# Designing a minibinder against ribosome hibernation promoting factor

The target is ribosome hibernation promoting factor from a Deltaproteobacteria bacterium.

Target sequence: MWDALYSASHGSEMKIHIQKRNVEVTKILRAHVESRLGLALARFGERIGRVIVRFSDTNGRLNALDKRCQIDVGLRQRSVRVEDMDVDLFVAVDNATDRVSRSVARALEREHEWNKGSGDSRN

Starting binder sequence: MSEREELRKRYDKLYEEQEIYAKDPEERKDLKSMLNYIERLIEKIEKSDPKRSESYYRRVERALDFLEEVIELIKERQESQ

Predicted starting complex, target first:
């Protein structure tokens, strides 16, 4: 019910692999991250390959920024990895998705420059 | 300020309604996780200048709309039983 409502509003076809360590990933959290990444990465289209999201609780302390959301996005020539920590996993997702969108854009701009041959240095 | 007060009123109503209608432990857990998220965003709005808070407003309104819809579905399920 909940994940269907959340997913239907965004219609993403991107496959997102979710991994977890020492933390519960509820259906609503899964829907949240899939929705946020779908929106954040939609403009890049088929240039987005494998997307991996890793959730973890780094130390279990109640008053610390101990919930981690790491996002790894595969591109044709490289991968982009970002992470964020917060006491709330939904907030960590928000922050990580904002960062990954900008990092992917920058990485693709570098690929474009390489393909033009203007960067004729070693790799 | 009345926009911030309206978000708080919507939040408070949802909190009260989930206490009344969300009987299933798993549904209650999911609703509370989203309510905690909404409250954190409202706190960020209250502490931020208006230029930086527009993104938070959009996120809060979207999350509130979603939970209000979920609560309505829960109410309908109970009325049909």
């Amino acid at each position: 019910m909940w994940d269907a409502l959340y997913s239907a509003s965004h219609g993403s076809e991107m496959k997102i692999h979710i991994q977890k360590r020492n933390v519960e990933v509820t259906k609503i959290l899964r829907a949240h991250v899939e929705s946020r990444l779908g929106l954040a990465l939609a403009r890049f289209g088929e240039r987005i390959g494998r997307v991996i999201v890793r959730f973890s609780d780094t130390n279990g302390r109640l008053n610390a920024l101990d919930k981690r959301c790491q996002i790894d996005v595969g591109l044709r020539q490289r991968s982009v990895r970002v992470e964020d920590m917060d006491v709330d996993l939904f907030v960590a997702v928000d922050n990580a998705t904002d960062r990954v969108s900008r990092s992917v854009a920058r990485a693709l701009e570098r690929e474009h420059e390489w393909n033009k041959g203007s960067g004729d240095s070693r790799n | 300020m009345s926009e911030r007060e309206e978000l708080r009123k919507r939040y408070d109503k949802l909190y009260e309604e989930q206490e009344i209608y969300a009987k299933d432990p798993e549904e209650r857990k999911d609703l509370k996780s989203m309510l905690n998220y909404i409250e954190r965003l409202i706190e960020k709005i209250e502490k931020s200048d208006p230029k930086r808070s527009e993104s938070y407003y959009r996120r809060v309104e979207r999350a509130l709309d979603f939970l209000e819809e979920v609560i309505e579905l829960i109410k309908e399920r109970q009325e049909s039983q």

All structures and binding outcomes here are predicted by computation rather than measured.

## Candidate 1

What does Tyr37Leu/Arg77Glu do to the starting binder, which serves as the template?

Prediction: It greatly destabilizes the modelled complex, leaving no reliable pose. Tyr37, on binder helix 2, lies against target His32, Phe90, Val91 and Asp94 and hydrogen-bonds to Asp94. Leucine lacks both the ring and the hydroxyl. Binder Arg77, on helix 3, has no lasting contact, so the lost tyrosine is the likelier cause.

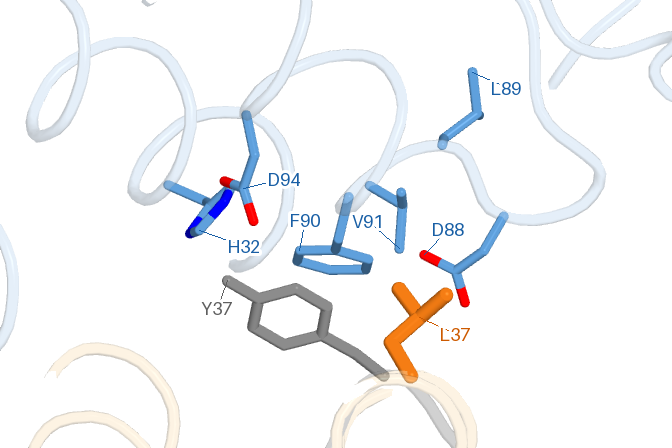
Tyr37Leu overlaid on the template's pose, with the old side chain gray, the new one orange and target residues, including His32, Phe90 and Asp94, blue. Each close-up shows one of several predicted models, with close polar atoms joined by dashes; only those that persist from model to model count as bonds in the text.

## Candidate 2

How does the template respond to Leu41Tyr/Arg62Leu?

Prediction: The modelled interaction gets weaker. On binder helix 2, Leu41 has no steady partner, whereas tyrosine reaches target Val91 and hydrogen-bonds to Asp94. On helix 3, replacing Arg62 removes a faint contact with target Leu39. The added contacts do not explain the decline.

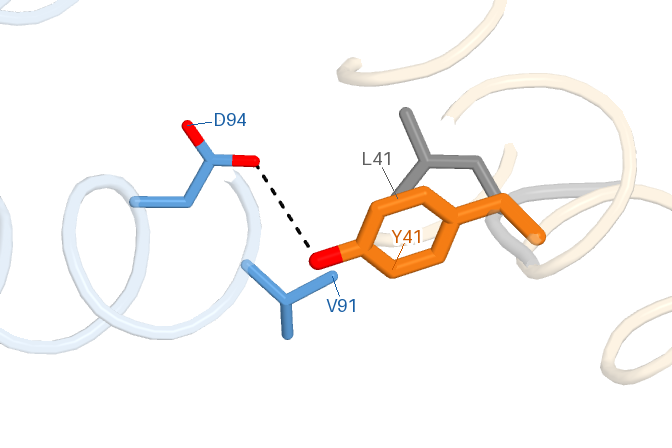
Leu41Tyr beside target Val91 and Asp94.

## Candidate 3

What follows from Ser33Arg/Arg40Ile, both on binder helix 2?

Prediction: The pair is predicted to destabilize the complex severely, and the binder cannot be placed with confidence. Ser33 only grazes target Ile28 and Phe90, while Arg40 forms a salt bridge with target Asp86 and rests against Val87 and Asp88. Isoleucine cannot pair with that acidic patch, and arginine at 33 may suit its hydrophobic neighbors poorly.

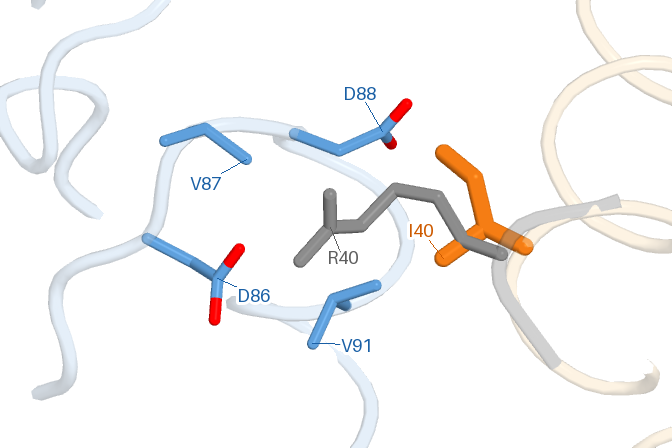
Arg40Ile with target Asp86, Val87 and Asp88.

## Candidate 4

Does Ser33Ile/Lys44Phe change the binder's standing?

Prediction: The modelled interaction stays about as strong, so the template is retained. Ile33 settles against target Phe90, while Phe44 loses the lysine's light touch on target Val91. Elsewhere, binder Arg62 gains a salt bridge to target Asp98 as binder Lys29 loses its bridge to target Glu24. These changes may cancel out.

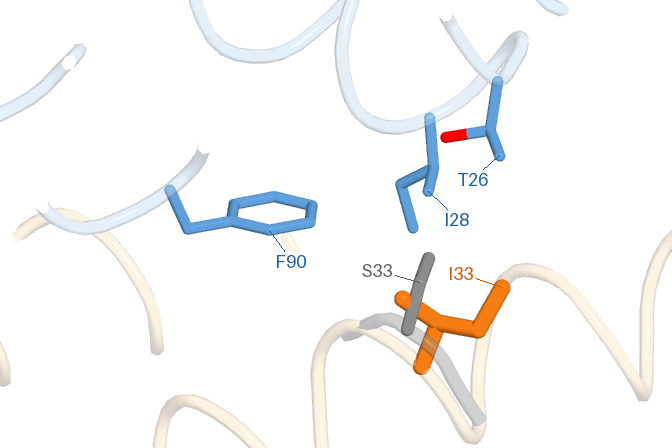
Ser33Ile near target Thr26, Ile28 and Phe90.

## Candidate 5

How does the binder fare with Tyr37Leu/Leu73Tyr?

Prediction: The modelled interaction gets much weaker, with no dependable pose. Leucine again cannot supply Tyr37's hydrogen bond to target Asp94. On binder helix 3, Leu73 rests against target Leu5, where tyrosine may be too bulky. The repeated setback with Tyr37Leu casts suspicion on that replacement without isolating it.

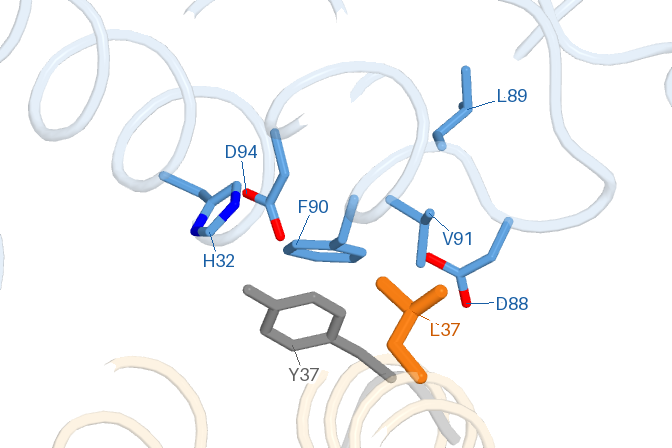
Tyr37Leu overlaid on the template's pose, among target His32, Phe90, Val91 and Asp94.

## Candidate 6

What is the effect of Arg59Lys/Arg62Ile on binder helix 3?

Prediction: These replacements are expected to destabilize the complex. Arg59 forms salt bridges with target Asp94 and Asp98. Lysine keeps only the Asp98 bridge and remains near the like-charged target Arg36, suggesting that arginine's broader charged group spans the acids better. Ile62 also gives up a marginal contact with target Leu39.

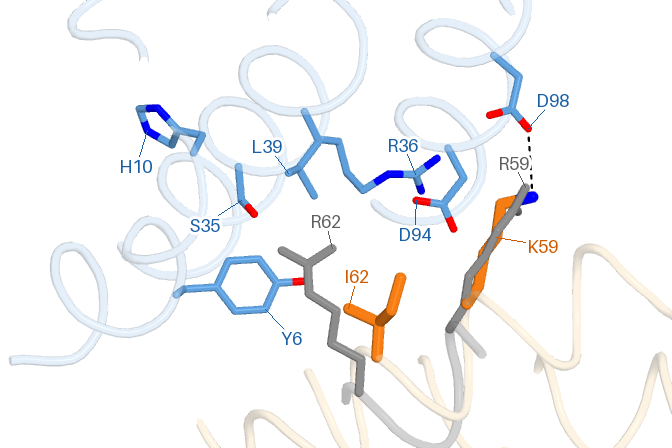
Arg59Lys/Arg62Ile with target Arg36, Leu39, Asp94 and Asp98.

## Candidate 7

What happens with Glu69Gly/Arg77Glu, farther along binder helix 3?

Prediction: The pair is predicted to stabilize the complex, and this candidate becomes the template. Position 69 skims target Leu5 before and after, while Glu77 just reaches target Met1, where arginine had no steady contact. The clearer gains are at binder Asp30, which now lies against target Thr26 and hydrogen-bonds to it and to the backbone of target Lys27. The benefit may be indirect, and neither replacement can be credited alone.

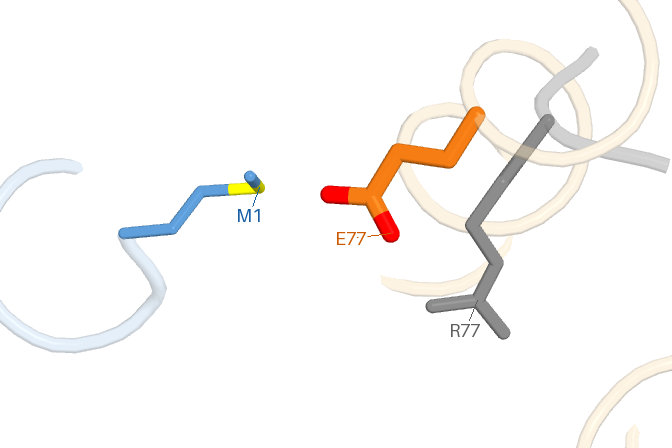
Arg77Glu beside target Met1.

## Candidate 8

How does the new template take Met34Glu/Tyr37His on helix 2?

Prediction: The modelled interaction becomes far weaker, and no convincing pose emerges. Met34 nestles against target Ile28, His32 and Phe90, a largely hydrophobic patch where burying glutamate's charge is probably costly. Histidine at 37 is shorter than tyrosine and may fail to reach target Asp94.

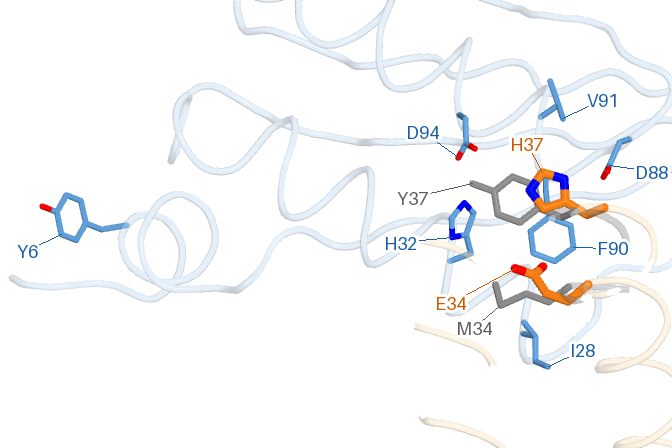
Met34Glu/Tyr37His with target Ile28, His32, Phe90 and Asp94.

## Candidate 9

What comes of Met34Leu/Arg59Lys in the binder?

Prediction: A large destabilization of the complex is predicted. Leu34 keeps methionine's contacts with target Ile28 and Phe90 but misses His32. Lys59 hydrogen-bonds to target Asn95 in place of the salt bridges to Asp94 and Asp98. Binder Asp30 also loses hydrogen bonds to target Thr26 and the Ile28 backbone. Preserving hydrophobicity and charge is apparently insufficient when shape changes.

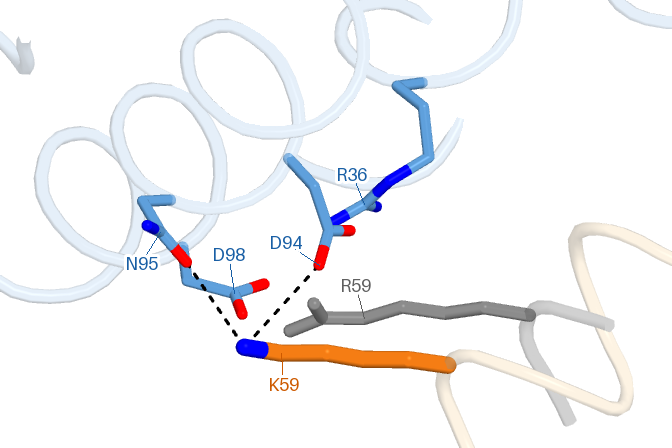
Arg59Lys near target Asp94, Asn95 and Asp98.

## Candidate 10

Where does Glu27Asp/Met34Gln, on helix 2, leave the binder?

Prediction: Its modelled interaction gets much weaker, and its placement is uncertain. Glu27 leans on target Trp2, which the shorter aspartate may not reach. Glutamine is about as long as methionine but would bring a polar amide to target Ile28 and Phe90, plausibly a poor match.

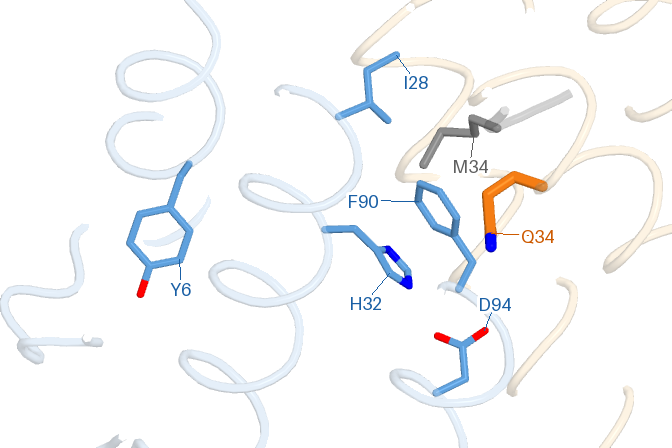
Met34Gln with target Ile28, His32 and Phe90.

## Candidate 11

What does Tyr37Lys/Arg59Asn do to the template?

Prediction: It sharply destabilizes the computed complex, which has no trustworthy pose. Both original residues engage target Asp94. Lysine lacks the aromatic surface that Tyr37 offers target Phe90 and Val91, and neutral asparagine cannot form Arg59's salt bridges. Either loss could be responsible.

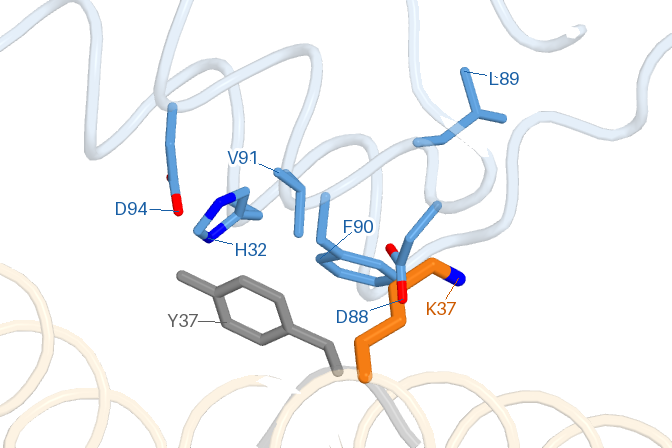
Tyr37Lys overlaid on the template's pose, near target Phe90, Val91 and Asp94.

## Candidate 12

How does a binder carrying Glu27Arg/Arg59Val compare?

Prediction: The modelled interaction is far weaker, with no clear binding arrangement. Valine removes the positive charge facing target Asp94 and Asp98, while arginine reverses the charge beside target Trp2. Any relief from repulsion between binder Arg59 and target Arg36 seems to be outweighed.

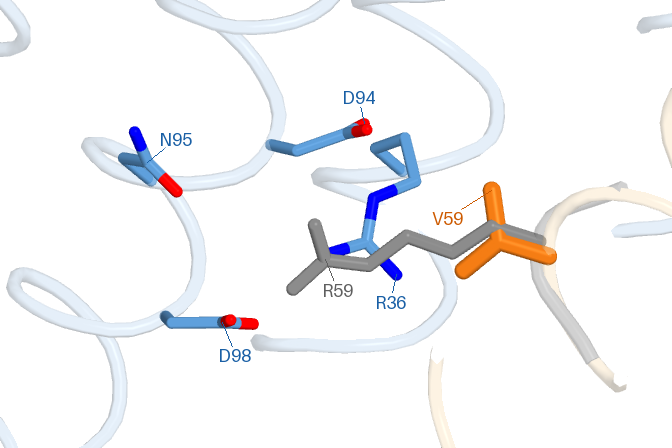
Arg59Val overlaid on the template's pose, with target Arg36, Asp94 and Asp98.

## Candidate 13

What if the binder combines Tyr37Leu/Arg59Lys?

Prediction: The combination is expected to destabilize the complex greatly, and the pose is unresolved. Leucine cannot hydrogen-bond to target Asp94 as tyrosine does, and lysine at 59 fails to form a salt bridge with that residue in earlier candidates. Both binder helices may thus lose their hold on the same acid.

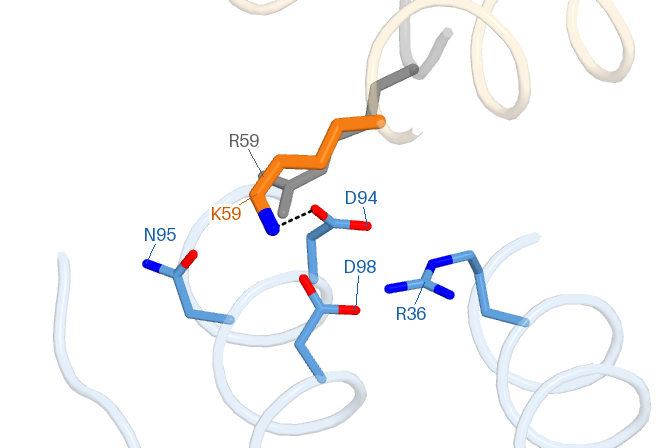
Arg59Lys beside target Arg36, Asp94 and Asp98.

## Candidate 14

Which way does Arg40Tyr/Val70Glu move the template?

Prediction: The modelled interaction gets weaker. Tyr40 trades arginine's salt bridge, made with target Asp88 in this template, for contact with target Val91. On helix 3, Glu70 abandons valine's packing against target Trp2 and only brushes Lys27. Binder Glu27 and Leu31 also lose contact with that tryptophan, so its reduced cover may contribute.

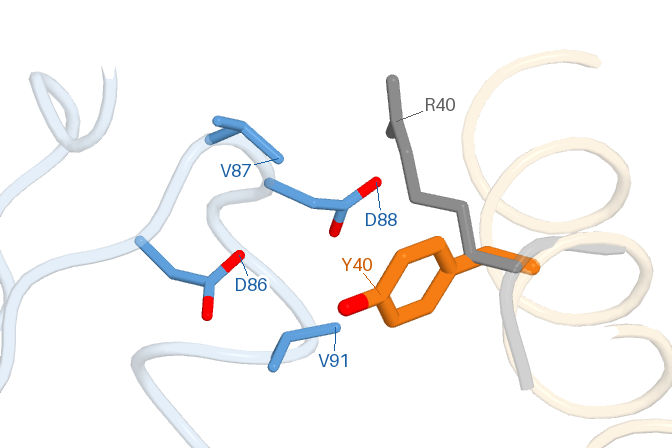
Arg40Tyr with target Asp86, Asp88 and Val91.

## Candidate 15

What results from Met34Tyr/Phe66Trp in the binder?

Prediction: The larger side chains are predicted to destabilize the complex. Tyr34 retains contact with target Ile28, His32 and Phe90. On helix 3, Trp66 keeps target Ile28 but exchanges Tyr6 for Leu5. Binder Asp30 loses its hydrogen bonds to target Thr26 and the Lys27 backbone, perhaps because the added bulk disturbs the fit.

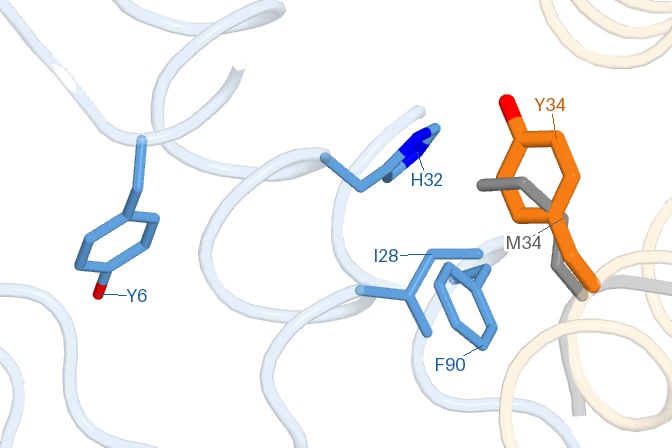
Met34Tyr among target Ile28, His32 and Phe90.

## Candidate 16

How does Glu27Val/Arg59Lys affect the binder?

Prediction: The modelled interaction weakens greatly. Val27 scarcely reaches target Trp2, on which glutamate rests. Lys59 keeps the salt bridge to target Asp98 but not to Asp94, and binder Asp30 again loses its bonds to target Thr26 and Lys27. A new bridge from binder Arg40 to target Asp86 apparently cannot compensate.

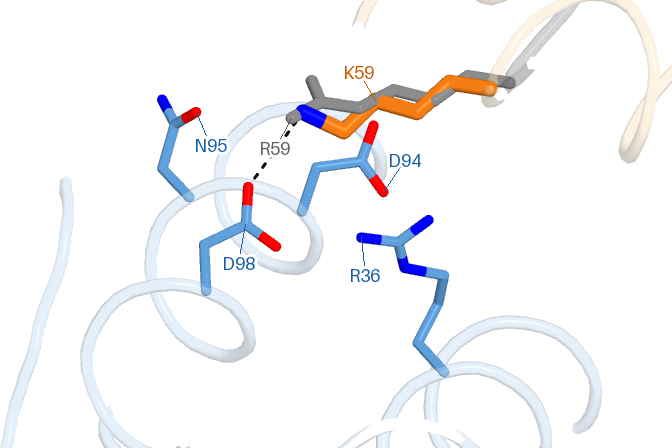
Arg59Lys with target Arg36, Asp94 and Asp98.

## Candidate 17

What does Arg62Leu/Ala63Asn do on binder helix 3?

Prediction: The modelled interaction gets stronger, and this candidate becomes the template. Leu62 removes a positive charge near target Arg36 and lightly touches Arg36 and Leu39. Asn63 hydrogen-bonds to target Arg36 and Asp94, where alanine had no steady partner.

The pose shifts: binder Glu26 meets target Thr26, binder Glu27 moves from target Trp2 to Ile28, and binder Lys29 loses its salt bridge to target Glu24. Reduced repulsion and the new bonds may both help, though Arg62Leu also appears in the weaker candidate 2 and so guarantees no gain.

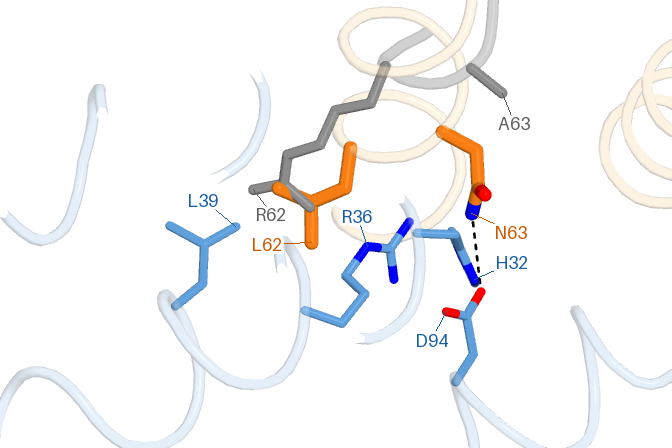
Arg62Leu/Ala63Asn with target Arg36, Leu39 and Asp94.

## The resulting design

Candidate 17 is the best overall, carrying Arg62Leu/Ala63Asn/Glu69Gly/Arg77Glu. Its modelled interaction is far stronger than the starting binder's, and its interface is predicted with confidence.

Final binder sequence: MSEREELRKRYDKLYEEQEIYAKDPEERKDLKSMLNYIERLIEKIEKSDPKRSESYYRRVELNLDFLEGVIELIKEEQESQ

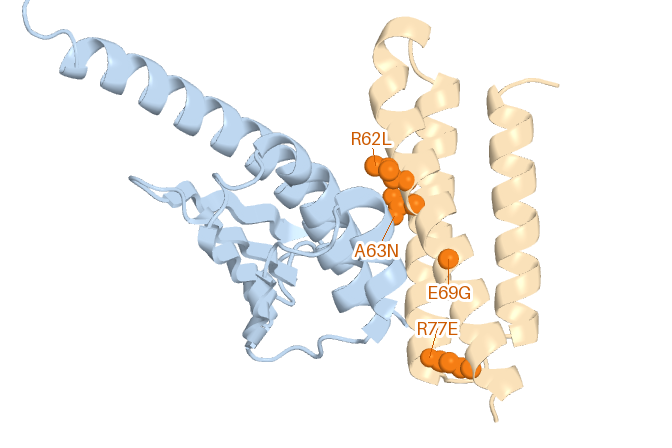
The final complex, with the target pale blue, the binder pale orange and side chains changed from the start as orange spheres.

## What does this target want from a binder?

On binder helix 2, the predictions favor tyrosine at 37, to cover target Val91 and hydrogen-bond to Asp94, and flexible, hydrophobic methionine at 34 against target His32 and Phe90. Binder Asp30 adds a hydrogen bond to target Thr26.

On helix 3, they favor arginine at 59 facing target Asp94, Asn95 and Asp98, and uncharged Leu62 together with Asn63, whose amide links target Arg36 and Asp94. Binder Phe66, Val70 and Leu73 provide hydrophobic cover around target Trp2, Leu5 and Ile28. Binder Glu77, introduced with Gly69, ends up hydrogen-bonded to target Trp2.

The predictions disfavor candidates that replace binder Tyr37, Met34 or Arg59, even conservatively, as well as those that remove Arg40, put a charge at 70, or enlarge 66 or 73. Because every replacement comes paired with another, these preferences for individual positions remain inferences.